# Fitting a helical minibinder to a bacterial protein

How does a small protein cover a greasy patch of helix when charged side chains stand around it? Nonpolar groups gain from leaving water, while charges pay for it unless they find a partner. That is the problem posed by this site on a possible transcriptional regulator from the Terrabacteria group.

The target sequence is: MTGLSNYFRTRAALVTGTVDAIVEREMSEVGVLAPTSAEDLVDALCGLIDYTNVANRTVTAARLVLFLEASHDPALREALARGRAAMEASAVSAFHRLGARDPQTAATAVMACAEGLILHRIARHDTADPRPTFELVVRAAVS

The starting binder, with 90 residues and three helices, is: MSSEEEEERMLRSMYEELQEALRELENDPDDEDGKLDVMLLAIAFIVLAQDFIRKHGDHGFERALREAEAELQIVRRRYLRRRRRRHRHH

Folding the sequences together gives this model.
Amino acid sequence: MTGLSNYFRTRAALVTGTVDAIVEREMSEVGVLAPTSAEDLVDALCGLIDYTNVANRTVTAARLVLFLEASHDPALREALARGRAAMEASAVSAFHRLGARDPQTAATAVMACAEGLILHRIARHDTADPRPTFELVVRAAVS
Amino acid sequence: MSSEEEEERMLRSMYEELQEALRELENDPDDEDGKLDVMLLAIAFIVLAQDFIRKHGDHGFERALREAEAELQIVRRRYLRRRRRRHRHH
Repeated sequence: MTGLSNYFRTRAALVTGTVDAIVEREMSEVGVLAPTSAEDLVDALCGLIDYTNVANRTVTAARLVLFLEASHDPALREALARGRAAMEASAVSAFHRLGARDPQTAATAVMACAEGLILHRIARHDTADPRPTFELVVRAAVS
Repeated sequence: MSSEEEEERMLRSMYEELQEALRELENDPDDEDGKLDVMLLAIAFIVLAQDFIRKHGDHGFERALREAEAELQIVRRRYLRRRRRRHRHH
């Protein structure tokens, strides 16, 4: 791949490149590729919620529109699924490192939780503290 | 060419493509796929430009980023308004 010029040649390539950029940025914002505790992971997840809702609200609102379109567009859905798989692999590694009994299920749960919290902030203007919710999911996964 | 110079060139190319997509949309405002393309291009540009500015300084991208955000908001709203009219139900 010769960089981002391929984003403009097909919709699948454009979606893949856009999702790659988002994933790379969000993983950088979390800042924790190797959390040392459940608390470190919860802190990182709370930071991600703040980033998406404060620093990048316009982008996040537009992303939600694109995710809804994927329900009707198999090619878009497949491209988004590949990007999500990269995020999931990182989360699986984190839960494995923390001793989770089922790192895959834990990763799926926490990603769905984060996605829901972001949706509620954008669509419902919900400003509730995300920490208790992440603590519930993360501690259950590593207990 | 340094990694920074390669990234800068890539971002300028992405911004040019975003501008071209916007011009194409102006010529065909009912193009729903064009609206989606603009949203995707704008998202990619904004995210990567933010990262570039953080690492390397502005290089003129702060203004371009703000313009892309403004266009993204406009296109998203137009897309949602049109979609809701076609799928309106109770």

Every structure and outcome here is a computed prediction, and none comes from an experiment.

In the starting model, binder helix 2 lies across target L14, T18, I22 and their neighbors, helix 3 covers target residues from T58 to E69, and helix 1 reaches target L4 and F8. Each mutant is built from the best design so far and compared with it.

## Along helix 2

What happens if D33->E lengthens an acidic side chain on helix 2 by one carbon? Computed binding goes up. D33 has no lasting partner on the target, whereas E33 forms a salt bridge with target R11. The extra carbon probably brings the negative charge within reach of the arginine. E33 is carried forward.

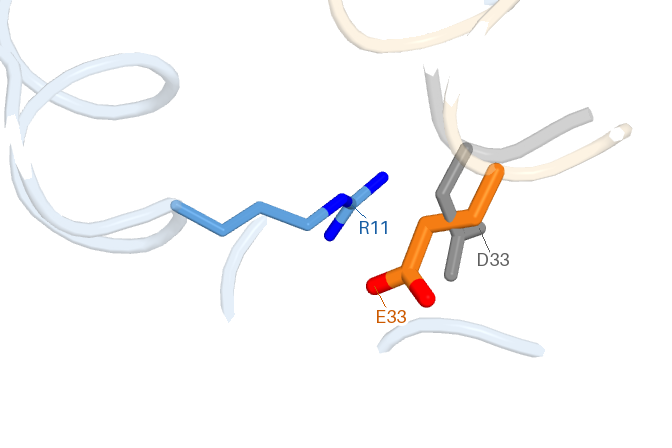
D33->E is shown beside target R11, with the old side chain gray, the new one orange and the target blue. These views use one predicted model apiece and draw its polar contacts as dashes; a bond that most other predictions lack is treated as absent in the text.

Does an aromatic ring farther along the helix, L48->F, make a difference? Predicted binding is about the same, so L48 stays. Either side chain rests against target A21. Nearby, binder L41 gains target L4 while binder L40 loses target T18, among other exchanges that may cancel out.

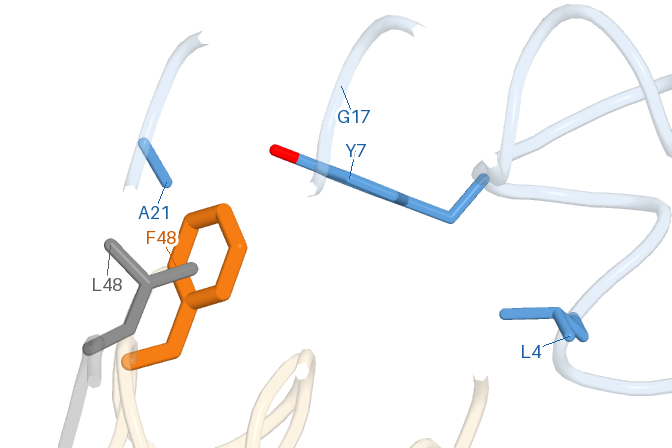
L48->F is shown with target L4, Y7, G17 and A21.

And one more carbon next door, V47->I? This mutant is superior by the score and becomes the best design so far. In this comparison V47 touches target A21 and R25, and I47 adds target I22. Binder D51 also gains a salt bridge to target R25, although binder L48 leaves target A21. Isoleucine plausibly covers more nonpolar surface while keeping valine's branched shape.

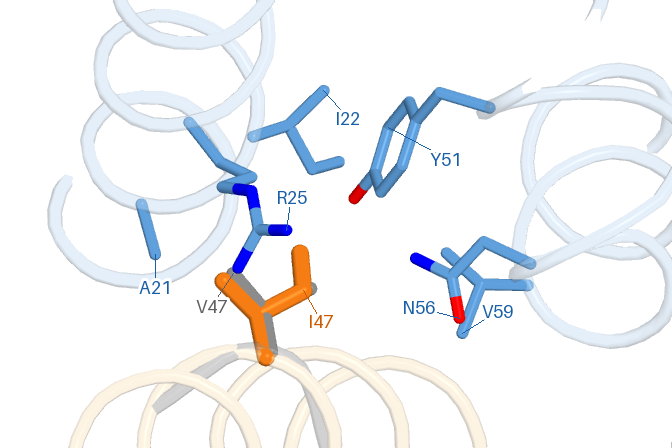
V47->I is shown among target A21, I22, R25 and V59.

What does lengthening another helix 2 aspartate, D37->E, do? Computed binding holds level, and the change is dropped. D37 forms a salt bridge with target R11, but E37 only grazes target L14. Since the bridge goes without evident cost, it may be worth little while binder E33 pairs with the same arginine.

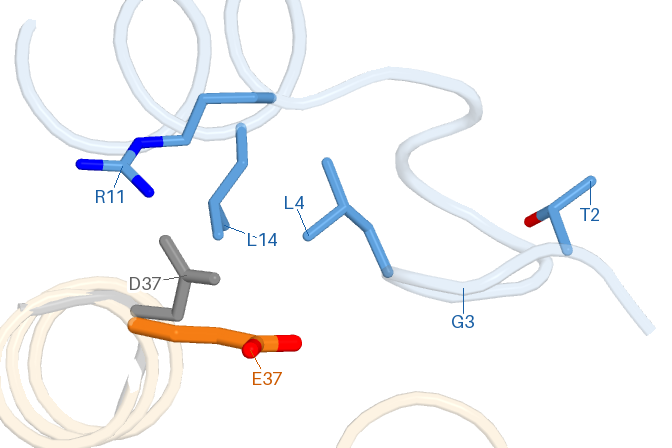
D37->E is shown near target L4, R11 and L14.

## The leucines of helices 2 and 3

Does moving a side chain's branch point matter, as in L41->I on helix 2? The two designs are about equal by the score, and L41 remains. Leucine touches target L14, and isoleucine touches both F8 and L14. The salt bridge from binder D51 to target R25 disappears, perhaps offsetting the added packing.

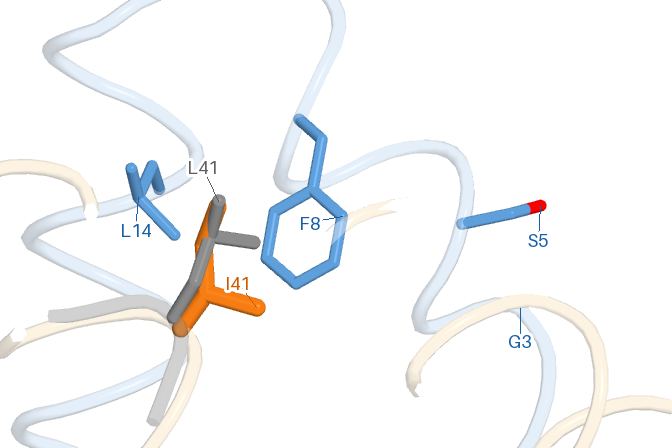
L41->I is shown with target G3, S5, F8 and L14.

What about the same swap on helix 3, L72->I? Predicted binding hardly moves, so leucine stays. L72 lies against target T58, V59 and A62, while I72 misses V59. The binder's own E69 and Q73 pick up contacts with target T58, which may compensate.

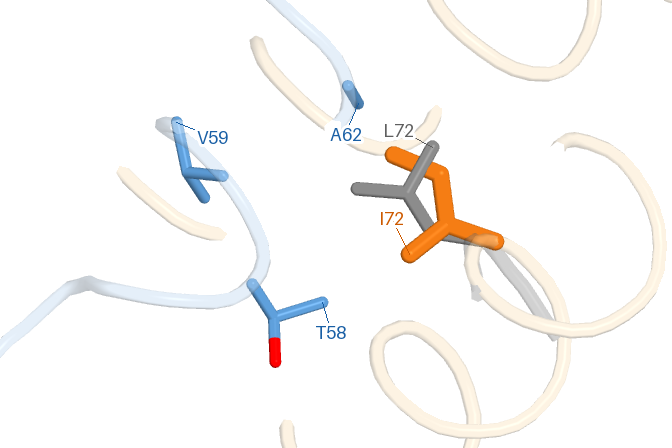
L72->I is shown against target T58, V59 and A62.

Suppose L40->E puts a charge in the middle of helix 2: what follows? Computed binding goes down sharply, and L40 is retained. Leucine nestles among target L14, T18 and L66, with a backbone hydrogen bond to T18. Of these, glutamate keeps only L66, and it sits near the like charge of target D73. The binder shifts, and its I43 loses target T18 and I22. The likely cost is a carboxylate pulled out of water into a nonpolar spot with another acid close by.

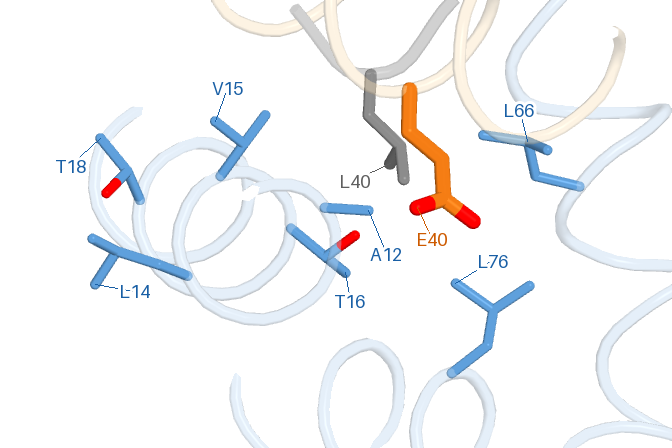
L40->E is shown among target L14, V15, T18 and L66.

## Around target R11 and E69

What if D37->M removes a charge from helix 2? Predicted binding is stronger, and M37 joins the best design so far. The aspartate's salt bridge to target R11 gives way to methionine packing against that residue, and binder E33 now packs there too. Arginine has a hydrocarbon stem as well as a charged tip. Given that glutamate brings no gain at position 37, nonpolar character seems to count for more than length alone.

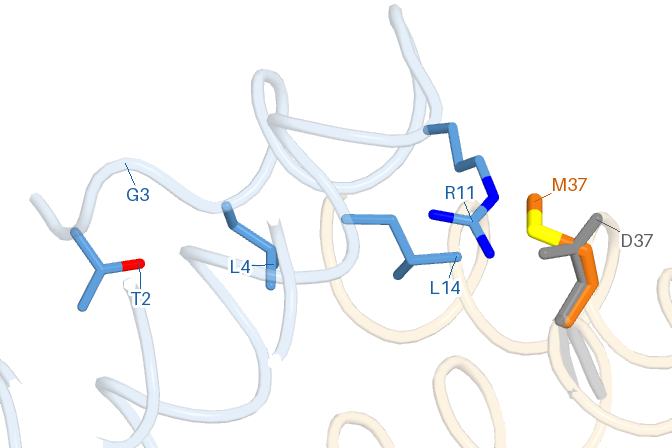
D37->M is shown near target L4, R11 and L14.

How much does a hydroxyl on helix 3 count when Y79->F removes it? Computed binding is essentially unchanged, and Y79 stays. Tyrosine touches target V65 and hydrogen bonds to target E69, while phenylalanine packs against both. The hydrogen bond may add little because water can satisfy the same groups.

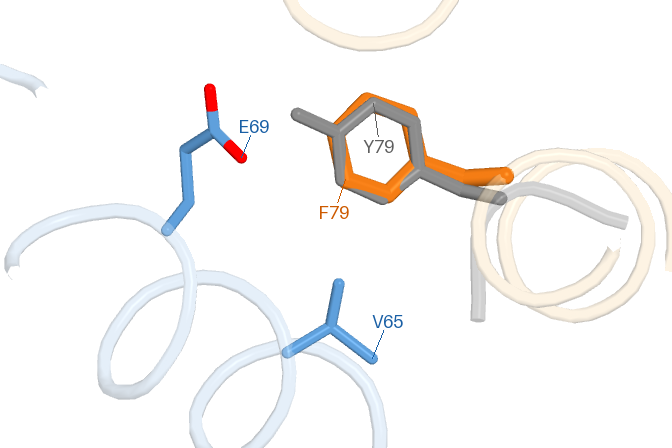
Y79->F is shown beside target V65 and E69.

## The patch around target L14 and T18

What comes of combining E17->Q on helix 1 with E33->A and L40->F on helix 2? The mutant is far inferior by the score, and none of its changes is kept. Binder position 17 moves from target F8 to L14. A33 touches target L4 and Y7 in place of the salt bridge to R11. F40 keeps target V15, T18 and L66 and adds F8 and V19, but loses L14 and the backbone hydrogen bond to T18. The whole binder sits differently, perhaps through the ring's bulk or the missing bridge, but the three effects cannot be separated.

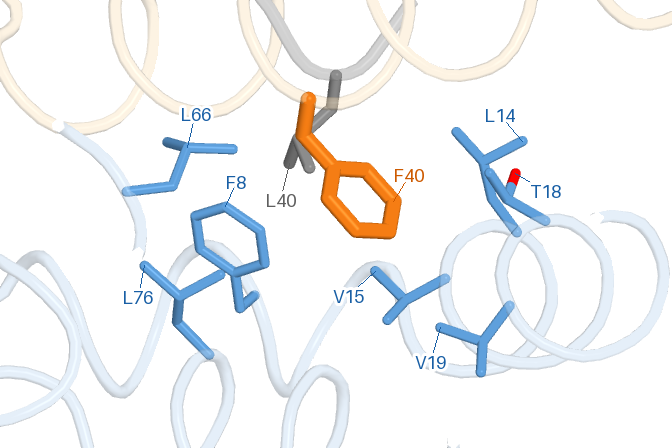
L40->F is shown with target F8, L14, V15, T18, V19 and L66.

Then what about a small side chain there, with L40->A alone? Predicted binding is far weaker, so leucine stays. L40 spans target L14, V15, T18 and L66, whereas with alanine the binder cannot be placed reliably at all. A methyl group presumably leaves too much of this space empty, suggesting that size matters here as well as nonpolar character.

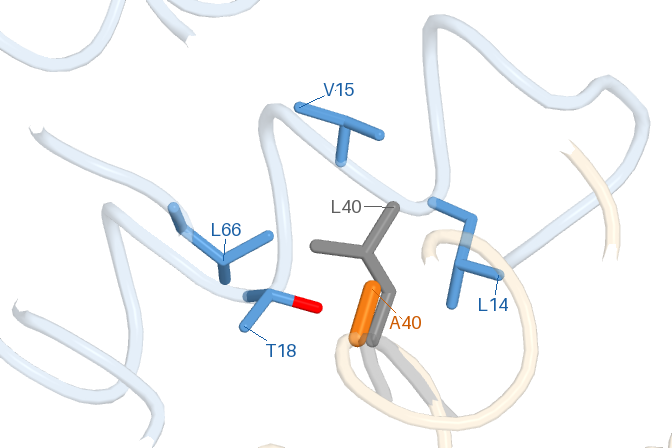
L40->A is shown among target L14, V15, T18 and L66.

## The flanking helices

What if Y79->S takes the whole ring away on helix 3? Computed binding stays about where it was, and the change is not adopted. Serine holds neither of tyrosine's contacts with target V65 and E69, and binder R83 loses a hydrogen bond to target H72. Taken with the phenylalanine mutant, this suggests that position 79 contributes little.

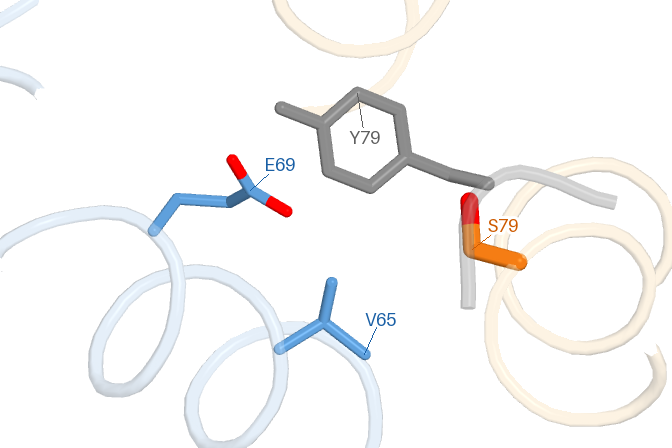
Y79->S is shown beside target V65 and E69.

Does trading an acid for a hydrocarbon early in helix 1, E7->I, alter anything? It is roughly a tie by the score, and E7 remains. Glutamate touches target M1, while isoleucine finds no regular partner. Chain ends are often mobile, so that contact may be cheap to lose.

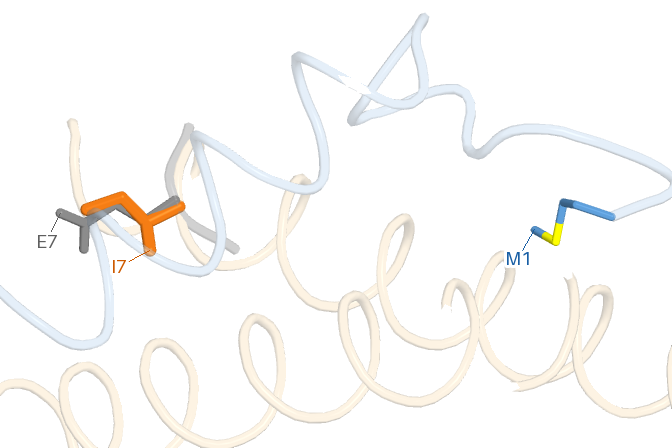
E7->I is shown with target M1.

Farther along helix 1, how does M14->F fare? Computed binding goes down, and methionine is kept. M14 touches target L4 and F8, but F14 touches only F8. Binder L41 also loses target F8, and binder I47 and R83 lose target R25 and H72, respectively. A rigid ring may fit less readily than flexible methionine and disturb the packing elsewhere.

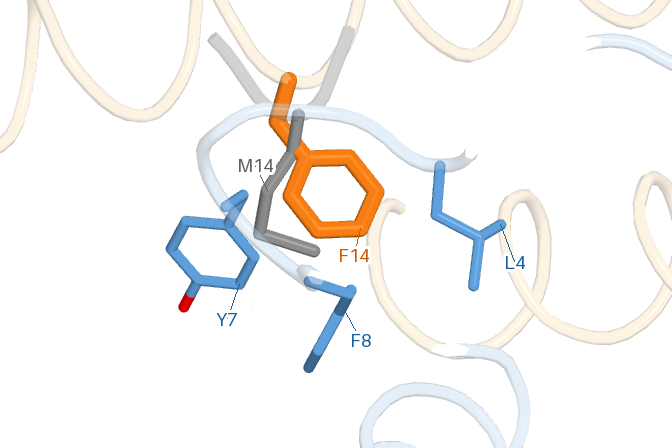
M14->F is shown near target L4, Y7 and F8.

What does trimming a polar side chain on helix 3, Q73->A, do? Predicted binding is much the same, and Q73 stays. Both residues merely brush target T58, so there is probably little to lose. New packing between binder Y79 and target E69 brings no evident benefit.

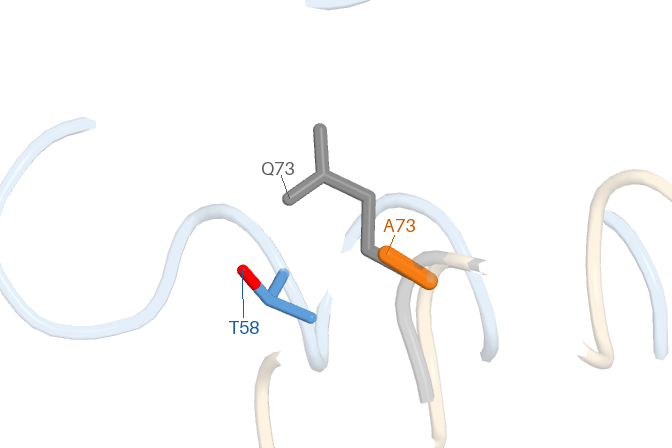
Q73->A is shown beside target T58.

## The middle of helix 2 and the outlying positions

What happens when E4->R and A21->L on binder helix 1 accompany A44->L on helix 2? The mutant is superior by the score, and all three changes are carried forward. Binder positions 4 and 21 have no consistent target contact before or after. Position 44 touches target T18 either way, and binder I47 loses target R25. Leucine might cover T18 more fully, but the contacts do not explain the gain, and no single change can claim it.

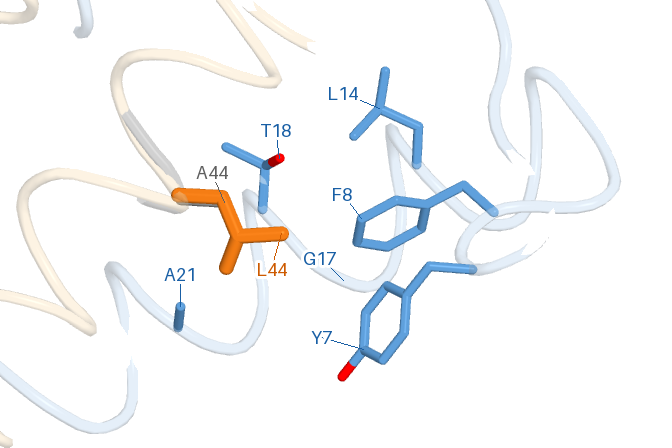
A44->L is shown with target F8, L14, G17, T18 and A21.

And M10->W and L21->T on helix 1, together with I43->Y on helix 2? Computed binding goes down steeply, and the mutant is discarded. Beforehand, binder M10 and L21 make no stable target contact, while I43 fits among target T18, I22, V59 and A62. Afterward, no dependable arrangement of the complex emerges. Crowding by tyrosine is a reasonable suspicion, though the other two changes could disturb the binder's own fold.

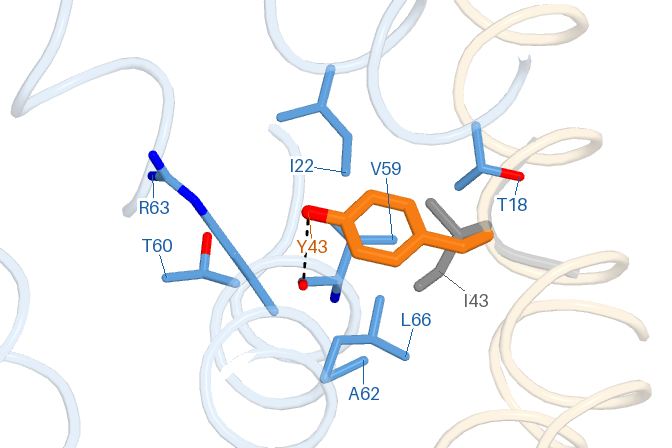
I43->Y is shown among target T18, I22, V59 and A62.

How does a neutral amide on helix 2, L40->Q, do alongside R82->K and R83->K on helix 3? Predicted binding is much weaker, and all three are left behind. Q40 retains target L14, V15 and L66 and the backbone hydrogen bond to T18, but stops packing against T18, and binder M37 loses target R11. Binder position 82 stays out of steady contact, while K83 forms a salt bridge with target E69 where R83 only skims target L68. Burying a polar amide is the likeliest cost, consistent with the other mutants at position 40, although it is not isolated here.

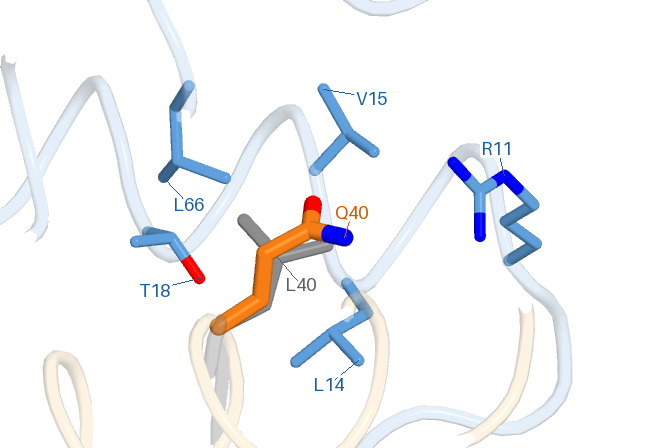
L40->Q is shown with target R11, L14, V15, T18 and L66.

Does reversing a charge on helix 3, E62->R, register? Computed binding is about level, and E62 stays. Neither side chain has a persistent target contact, which probably explains the indifference.

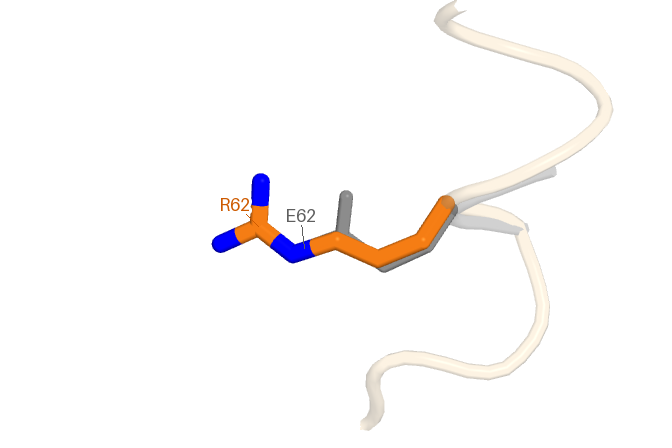
E62->R is shown with no target residue near enough to draw.

## The interface as a whole

The best design overall carries E4->R, A21->L, D33->E, D37->M, A44->L and V47->I, and its predicted binding is far stronger than that of the starting binder.

Its sequence is: MSSREEEERMLRSMYEELQELLRELENDPDDEEGKLMVMLLAILFIILAQDFIRKHGDHGFERALREAEAELQIVRRRYLRRRRRRHRHH

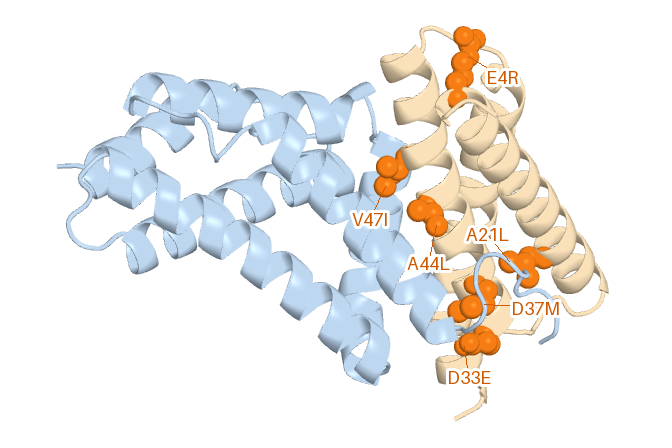
The final complex is shown with the target pale blue, the binder pale orange and the side chains that differ from the start as orange spheres.

So what does this target want? The predictions favor an aliphatic stripe along binder helix 2, centered on L40 against target L14, V15, T18 and L66. Beside it, I43 reaches target I22, V59 and A62, and I47 covers target A21 and I22. L44 fits this pattern, though its benefit is seen only in combination. At target R11, the favored pairing is glutamate at binder position 33 for the charge and methionine at 37 for packing.

On the flanks, the predictions prefer flexible methionine to phenylalanine at binder position 14, next to target F8, and tolerate the changes tried at 72, 73 and 79. They argue most clearly against an acid or a very small side chain at position 40. With less certainty, because other changes come along, they also disfavor an amide at 40 and an aromatic ring at either 40 or 43.